Student: I have a nanobody modelled against the endoribonuclease HigB.

The target sequence is: MIKSFRHKGLKRFYSSGSTAGIQVDHAKKLRMQLAALDTAISVEDMDIPGFRLHPLKGKDKGRWSIWVNGNWRMTFEFRDGNAYILDYEDYH

The starting nanobody is: QVQLQESGGGLVQPGGSLRLSCAASGSIGRLFLMGWYRQPPGKQREWVATIYDTGRTNYADSVKGRFAISRDNAKNTVYLQMNDLKPEDTAVYYCNAISEDDQSWGQGTQVTVSS

Predicted structure:
């Protein structure tokens, strides 16, 4: 289950479907990723082809990343069957 | 595109059982997961159960031990066996699927649990 967000535009998209705070051409992929994350009980449930799930390192140790499009990622912490502190980031 | 069609809903007494089916058709690519959601009267749609292409299953706490999700890969069909049904299980049940290219929803099947 998704419990919290860092990115306000992603939170708004999740809660209301508003695309005002995200890139519109990412909406379909983000919807799929949010739906999968809502049903996950372990982070391995997010190991879906095309998502490119991997753990982050350094200052972001304890977070996971999935690929949205181009340089864009959705990142999150996962513990006790829940996802926390979801972010939506451009990795240049 | 993937089309989803639910069936098997109906009226049942408390403590009874129903089996829902969801058949996937159309331009079916690889389905990574299929699942069930429900929308109780006057409430938001809520997740019920998911089955992954690996055979792994996940359940909402409210249905654990009473509902069982299963899949027939040859028919691209997912089933929801609902046992020990309660009035709180009354809802429209929707099938969902995630494929390589898209997320798809069925049109829903009504389940009513009433004396």
């Amino acid at each position: 289950m998704i419990k919290s967000f860092r990115h306000k535009g992603l939170k708004r998209f999740y809660s209301s479907g508003s695309t005002a705070g995200i890139q519109v051409d990412h909406a379909k992929k983000l919807r799929m990723q949010l739906a999968a994350l809502d049903t996950a009980i372990s982070v391995e449930d997010m190991d879906i082809p095309g998502f490119r799930l991997h753990p982050l390192k350094g200052k972001d140790k304890g977070r996971w990343s999935i690929w949205v499009n181009g340089n864009w990622r959705m990142t999150f912490e996962f513990r006790d069957g829940n996802a926390y502190i979801l972010d939506y980031e451009d990795y240049h | 595109q993937v089309q989803l069609q639910e069936s098997g809903g109906g009226l049942v007494q408390p403590g009874g059982s129903l089996r829902l089916s969801c058949a996937a058709s159309g331009s079916i690519g690889r389905l990574f997961l299929m699942g069930w959601y429900r929308q109780p009267p006057g409430k938001q749609r809520e997740w019920v159960a998911t089955i992954y292409d690996t055979g792994r299953t996940n359940y909402a706490d409210s249905v654990k031990g009473r509902f069982a999700i299963s899949r027939d890969n040859a028919k691209n069909t997912v089933y929801l066996q609902m046992n020990d049904l309660k009035p709180e299980d009354t809802a429209v049940y929707y099938c969902n699927a995630i494929s390589e290219d898209d997320q798809s929803w069925g049109q829903g099947t009504q389940v009513t649990v009433s004396s």

How does it sit?

Tutor: Number each chain sequentially, rather than by an antibody scheme. The binder's CDR2 meets the target's Thr39, Ile41 and Asp45, with framework Trp47 also against Thr39. CDR3 lies along a target helix bearing Lys28, Met32 and Ala36, while CDR1 reaches the target's loop residues Ile48 and Pro49. All structures and effects here come from a prediction model, and real binding may differ.

Student: Take T50H, N58Y and S99Y together. What do the old residues touch?

Tutor: Asn58 hydrogen-bonds to the target's Thr39 backbone and Asp45, and rests against Ile41. Thr50 only grazes the target's Thr39, and Ser99 its Met32. The calculation strongly disfavors this mutant and gives no reliable pose. Three larger rings may crowd the interface, but their effects can't be separated.

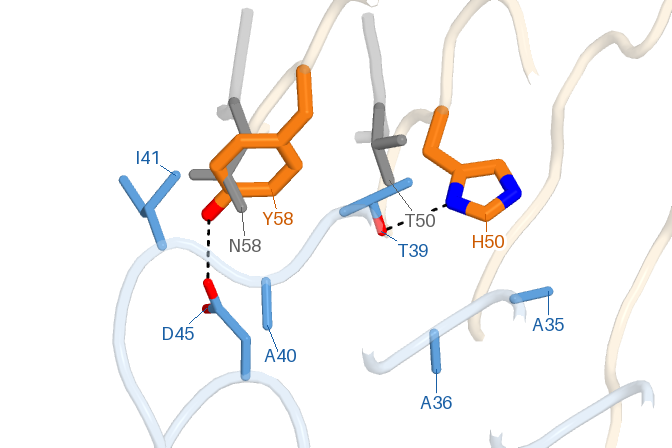
N58Y and T50H near the target's Thr39, Ile41 and Asp45, with old side chains gray, new ones orange and target residues blue. Dashes in these pictures mark polar contacts in a single prediction; the discussion ignores those that don't recur across predictions.

Student: What about R30F with Y52F? Arg30 brushes the target's Pro49, while Tyr52 hydrogen-bonds to its Thr39 and lies against Asp45.

Tutor: The pair is predicted to be harmless, with no gain, so the starting design stays the baseline. Phe30 makes no lasting contact. Phe52 loses the hydrogen bond but still meets Asp45, suggesting that the ring matters more than its hydroxyl.

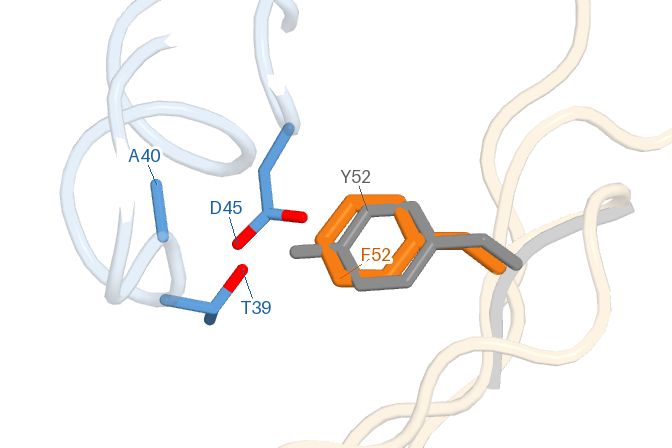
Y52F beside the target's Thr39, Ala40 and Asp45.

Student: And G29S with Q103L? Gly29 has no steady contact, and Gln103 skims the target's Arg31, Met32 and Ala35.

Tutor: This is expected to help greatly, and it becomes the baseline. Leu103 packs against Arg31 and Ala35, while Ser29 stays off the target. The binder's Thr50 also settles against the target's Thr39, and its Asp101 loses a backbone hydrogen bond to the target's Lys28. Leucine plausibly suits alanine's methyl group and arginine's hydrocarbon stem, though neither substitution is tested alone.

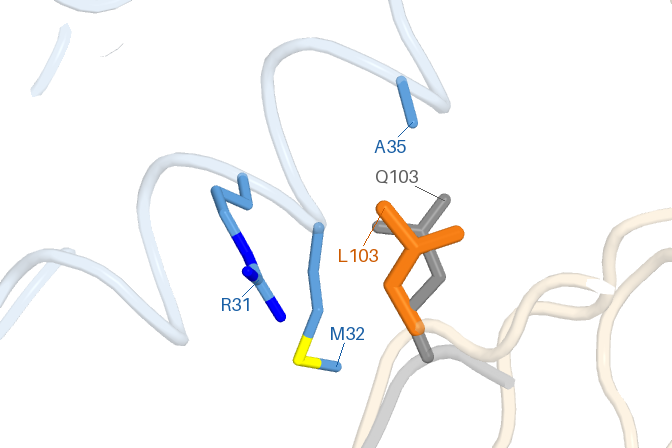
Q103L beside the target's Arg31, Met32 and Ala35.

Student: How do I98D and D101E fare? Ile98 now covers the target's Met32, Ala35 and Ala36, and Asp101 lightly touches its Lys28 and Met32.

Tutor: They are predicted to be very harmful, and the model can't place the binder with confidence. Putting a carboxylate on a nonpolar patch is a likely cost, although Glu101 may contribute.

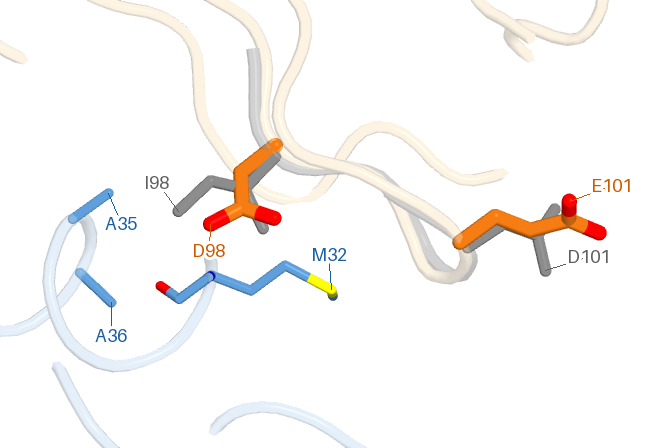
I98D and D101E laid onto the earlier pose, with the target's Met32, Ala35 and Ala36.

Student: Suppose we make only N58S, at the residue linking the target's Thr39, Ile41 and Asp45.

Tutor: That is expected to hurt badly. No dependable pose emerges. Serine is probably too short, and lacks the amide that lets asparagine donate and accept hydrogen bonds across this site.

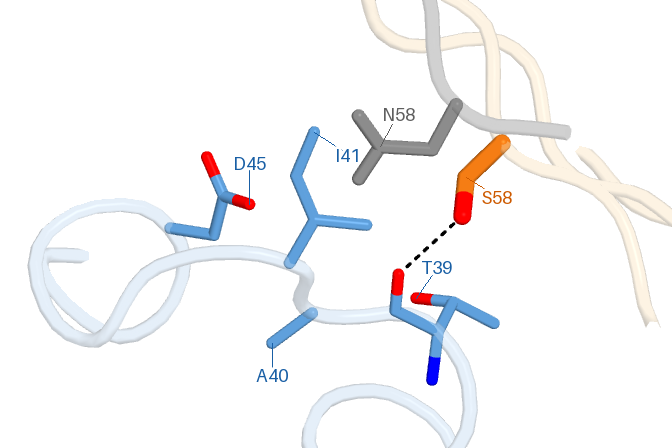
N58S near the target's Thr39, Ile41 and Asp45.

Student: What happens with F32D and E100Q? Phe32 rests on the target's Ile48 and Pro49, and Glu100 just reaches its Met32.

Tutor: The mutant is disfavored by the calculation. Both new residues keep those contacts, but the binder's Ile98 and Leu103 come away from the target's Ala35, and Thr50 from its Thr39. Aspartate may be a poor partner for a nonpolar loop, though Gln100 could share responsibility.

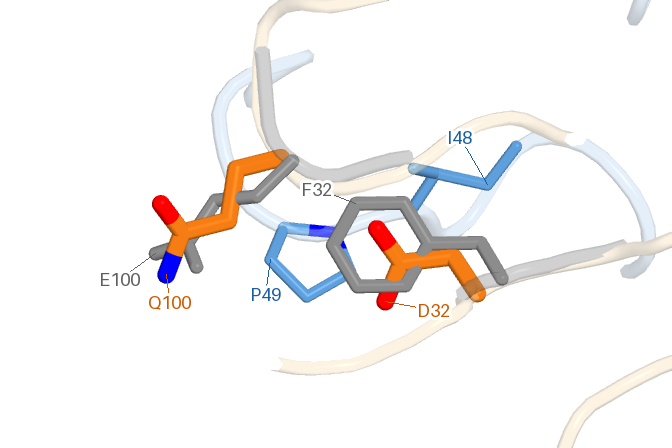
F32D and E100Q, with the target's Ile48 and Pro49.

Student: And F32H alone, facing that same Ile48 and Pro49?

Tutor: It is predicted to be harmless, and the baseline stays. His32 keeps both contacts, so a flat ring of similar size seems sufficient, even a more polar one.

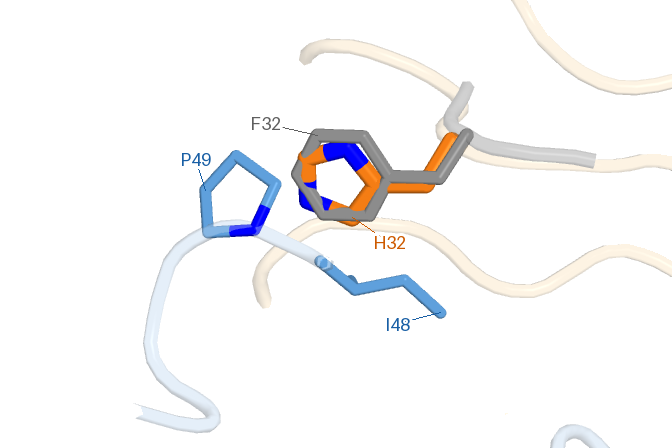
F32H beside the target's Ile48 and Pro49.

Student: Consider R30Y, S99Y and E100W. Arg30 grazes the target's Pro49, and the other two graze its Met32.

Tutor: Together they are expected to hurt a great deal. Trp100 gains packing on Pro49, but Tyr30 has no steady contact, Tyr99 still hardly meets Met32, and the binder's Leu103 leaves the target's Ala35. The added bulk may shift CDR3 on the helix.

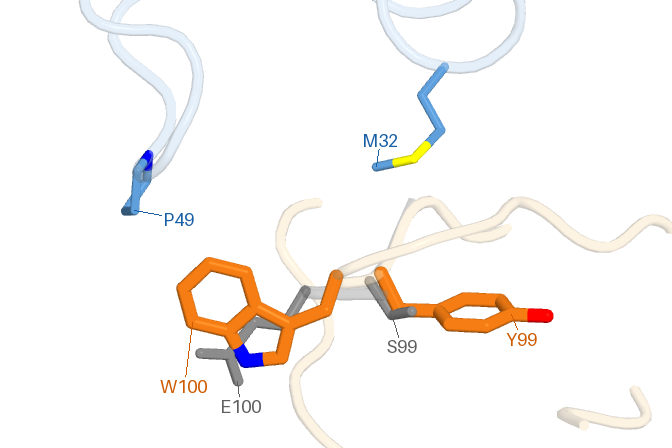
E100W and S99Y, with the target's Met32 and Pro49.

Student: What of T50N, I98V and E100H? Thr50 sits against the target's Thr39, Ile98 covers its Met32, Ala35 and Ala36, and Glu100 brushes Met32.

Tutor: This combination is heavily disfavored by the calculation. Asn50 hydrogen-bonds to Thr39, and the binder's Asp102 gains a salt bridge to the target's Lys28. However, Val98 only skims Met32, and His100 only skims Met32 and Pro49. The binder also loses Tyr52's hydrogen bond to Thr39 and Leu103's contact with Ala35. The new polar contacts apparently can't make up for these losses.

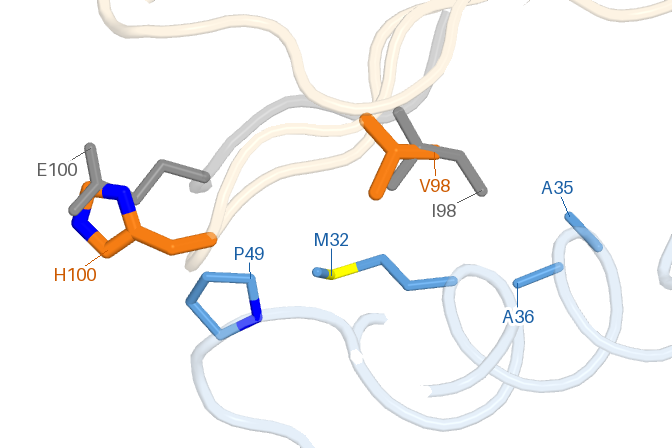
I98V and E100H, with the target's Met32, Ala35, Ala36 and Pro49.

Student: How about R56K? Arg56 forms a salt bridge with the target's Asp45.

Tutor: Lysine is expected to help, and this mutant becomes the baseline. Lys56 keeps the salt bridge, packs against Asp45 and adds a hydrogen bond to the target's Ser42. Its compact charged tip probably fits between the two better than arginine's broad one.

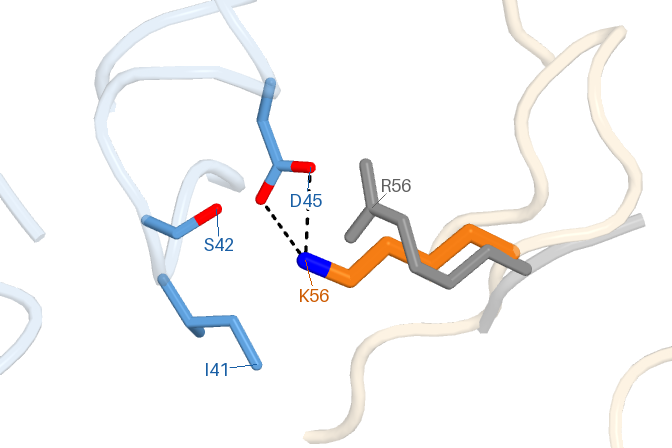
R56K near the target's Ile41, Ser42 and Asp45.

Student: What if we combine F32W and K56Q? Phe32 meets the target's Ile48 and Pro49, and Lys56 holds its Ser42 and Asp45.

Tutor: The predicted effect is severely harmful. Trp32 keeps both loop contacts, whereas Gln56 scarcely reaches Asp45. Losing the salt bridge is a likely cause, though tryptophan's size may also count.

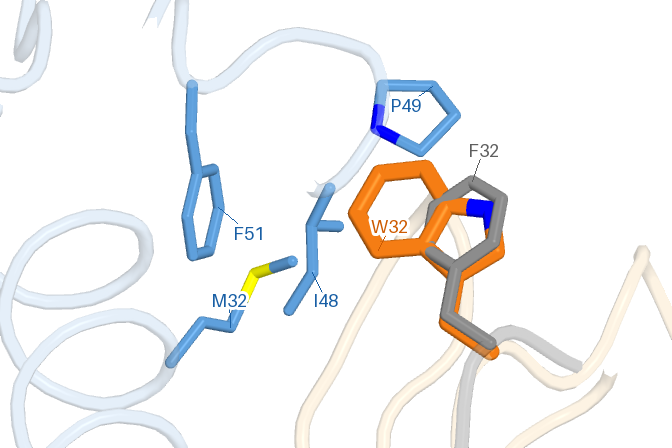
F32W near the target's Met32, Ile48, Pro49 and Phe51.

Student: Take Y52R, S99R and L103F. Tyr52 bonds to the backbone and side chain of the target's Thr39 and leans on Asp45. Ser99 grazes the target's Met32, and Leu103 rests on its Arg31 and Ala35.

Tutor: The calculation strongly disfavors them, and the pose is uncertain. Arginine might seem to suit the nearby target acids, but this mutant alters both the CDR2 and CDR3 contacts, so no single cause can be assigned.

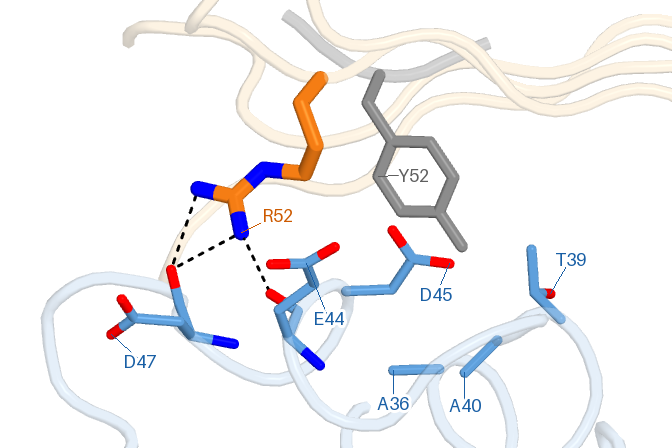
Y52R near the target's Thr39, Glu44, Asp45 and Asp47.

Student: And K56L alone, replacing the lysine that meets the target's Ser42 and Asp45?

Tutor: Leucine is expected to hurt sharply, leaving no trustworthy pose. It can form neither the salt bridge nor the hydrogen bond. Taken with arginine, lysine and glutamine, this suggests that position 56 needs a positive charge.

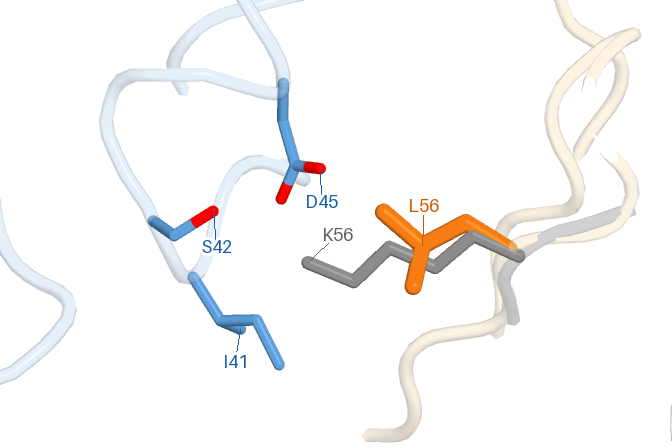
K56L laid onto the earlier pose, with the target's Ile41, Ser42 and Asp45.

Student: What about Y52F, I98L and L103N? Tyr52 meets the target's Thr39 and Asp45, Ile98 its Met32, Ala35 and Ala36, and Leu103 its Arg31 and Ala35.

Tutor: They are predicted to be very harmful, and the contacts rearrange. Phe52 moves to the target's Ile48, Leu98 lies on Arg31, Met32 and Ala35, and Asn103 only brushes Arg31. The binder's Phe32 trades the target's Pro49 for Met32, its Leu33 reaches Ala35, and its Asp101 forms a salt bridge with the target's Lys28. Losing the nonpolar side chain at 103 may let the binder slide, but that substitution isn't isolated.

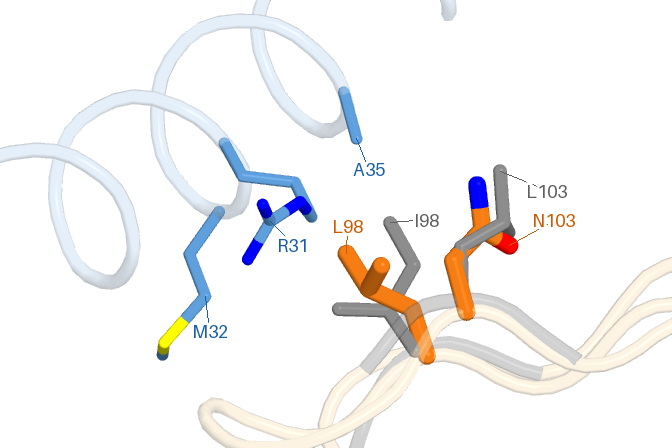
I98L and L103N near the target's Arg31, Met32 and Ala35, with the old binder laid onto the new pose.

Student: What does E100S do? Glu100 only just touches the target's Met32.

Tutor: It is expected to hurt. Ser100 touches Met32 just as lightly, so the contacts don't explain the result.

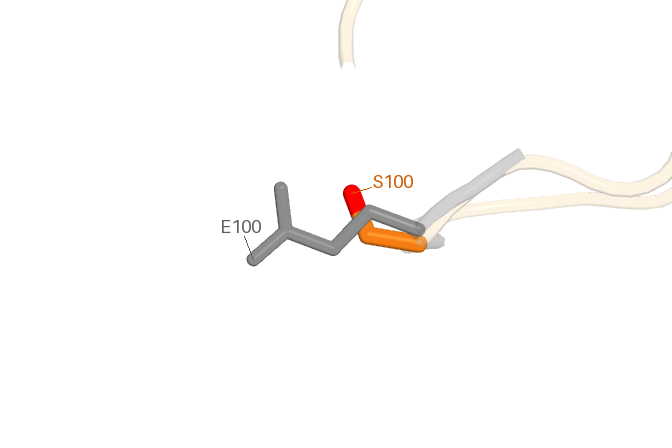
E100S, with no target residue close enough to be drawn.

Student: And Y52V, at the tyrosine that bonds to the target's Thr39 and lies against Asp45?

Tutor: Valine is disfavored by the calculation. It packs against the target's Ile41 and Asp45, and the binder's Leu33 and Tyr37 gain contacts around Thr39. But the binder loses Trp47's packing on Thr39, Asn58's bond to that backbone and Lys56's packing on Asp45. The ring probably helps hold its neighbors in position.

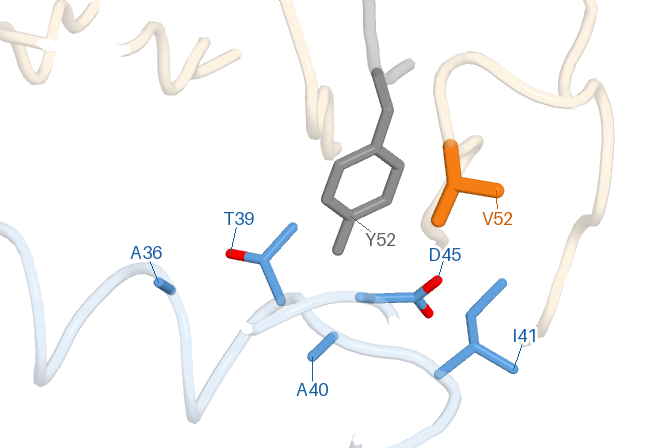
Y52V near the target's Thr39, Ile41 and Asp45.

Student: How do F32H, T57I and I98L fare? Phe32 rests on the target's Ile48 and Pro49, Thr57 has no steady contact, and Ile98 covers the target's Met32, Ala35 and Ala36.

Tutor: The combination is predicted to be helpful and becomes the baseline. His32 keeps the loop contacts, Ile57 stays off the target, and Leu98 packs only on Met32. These contacts don't account for the gain. F32H was neutral alone on an earlier baseline, which hints at the other two or a combined effect.

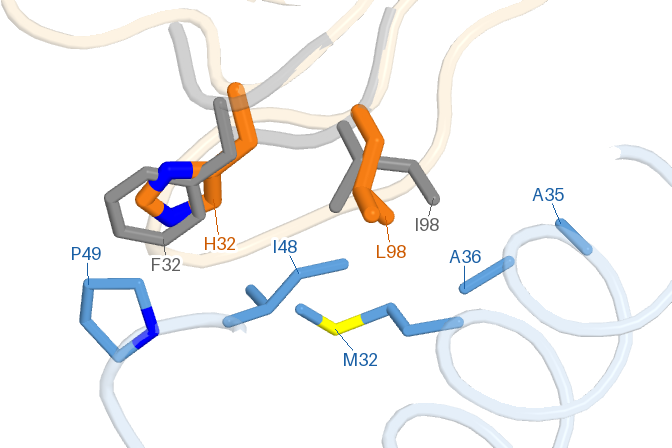
I98L and F32H, with the target's Met32, Ala35, Ala36, Ile48 and Pro49.

Student: Which design comes out best overall?

Tutor: That one, carrying G29S, F32H, R56K, T57I, I98L and Q103L. The calculation favors it greatly over the start and is confident of its interface.

Its sequence is: QVQLQESGGGLVQPGGSLRLSCAASGSISRLHLMGWYRQPPGKQREWVATIYDTGKINYADSVKGRFAISRDNAKNTVYLQMNDLKPEDTAVYYCNALSEDDLSWGQGTQVTVSS

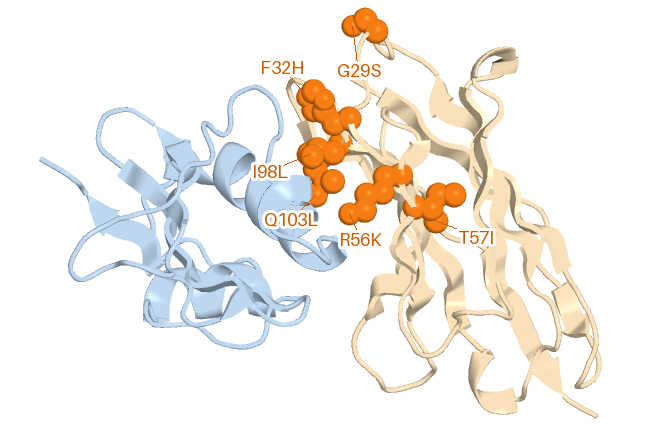
The whole final complex, with the target pale blue, the binder pale orange and side chains that differ from the start as orange spheres.

Student: So what does this target want from a binder?

Tutor: Around the target's Thr39, Ile41, Ser42 and Asp45, the predictions favor a precise polar fit. That means asparagine at binder position 58, a positive charge at 56, preferably lysine, and an aromatic ring at 52, with Trp47 and Thr50 lying against Thr39.

Along the target's Arg31, Met32 and Ala35, they favor aliphatic side chains: leucine at binder position 103, and leucine or isoleucine at 98. The target's Ile48 and Pro49 accept phenylalanine or histidine from binder position 32. Glu100 is worth keeping despite its faint contact.

The predictions argue against shortening Asn58 or Tyr52 and against removing the charge at 56. More tentatively, since these substitutions come in groups, they disfavor acids facing the nonpolar patches and extra bulk at 99 and 100.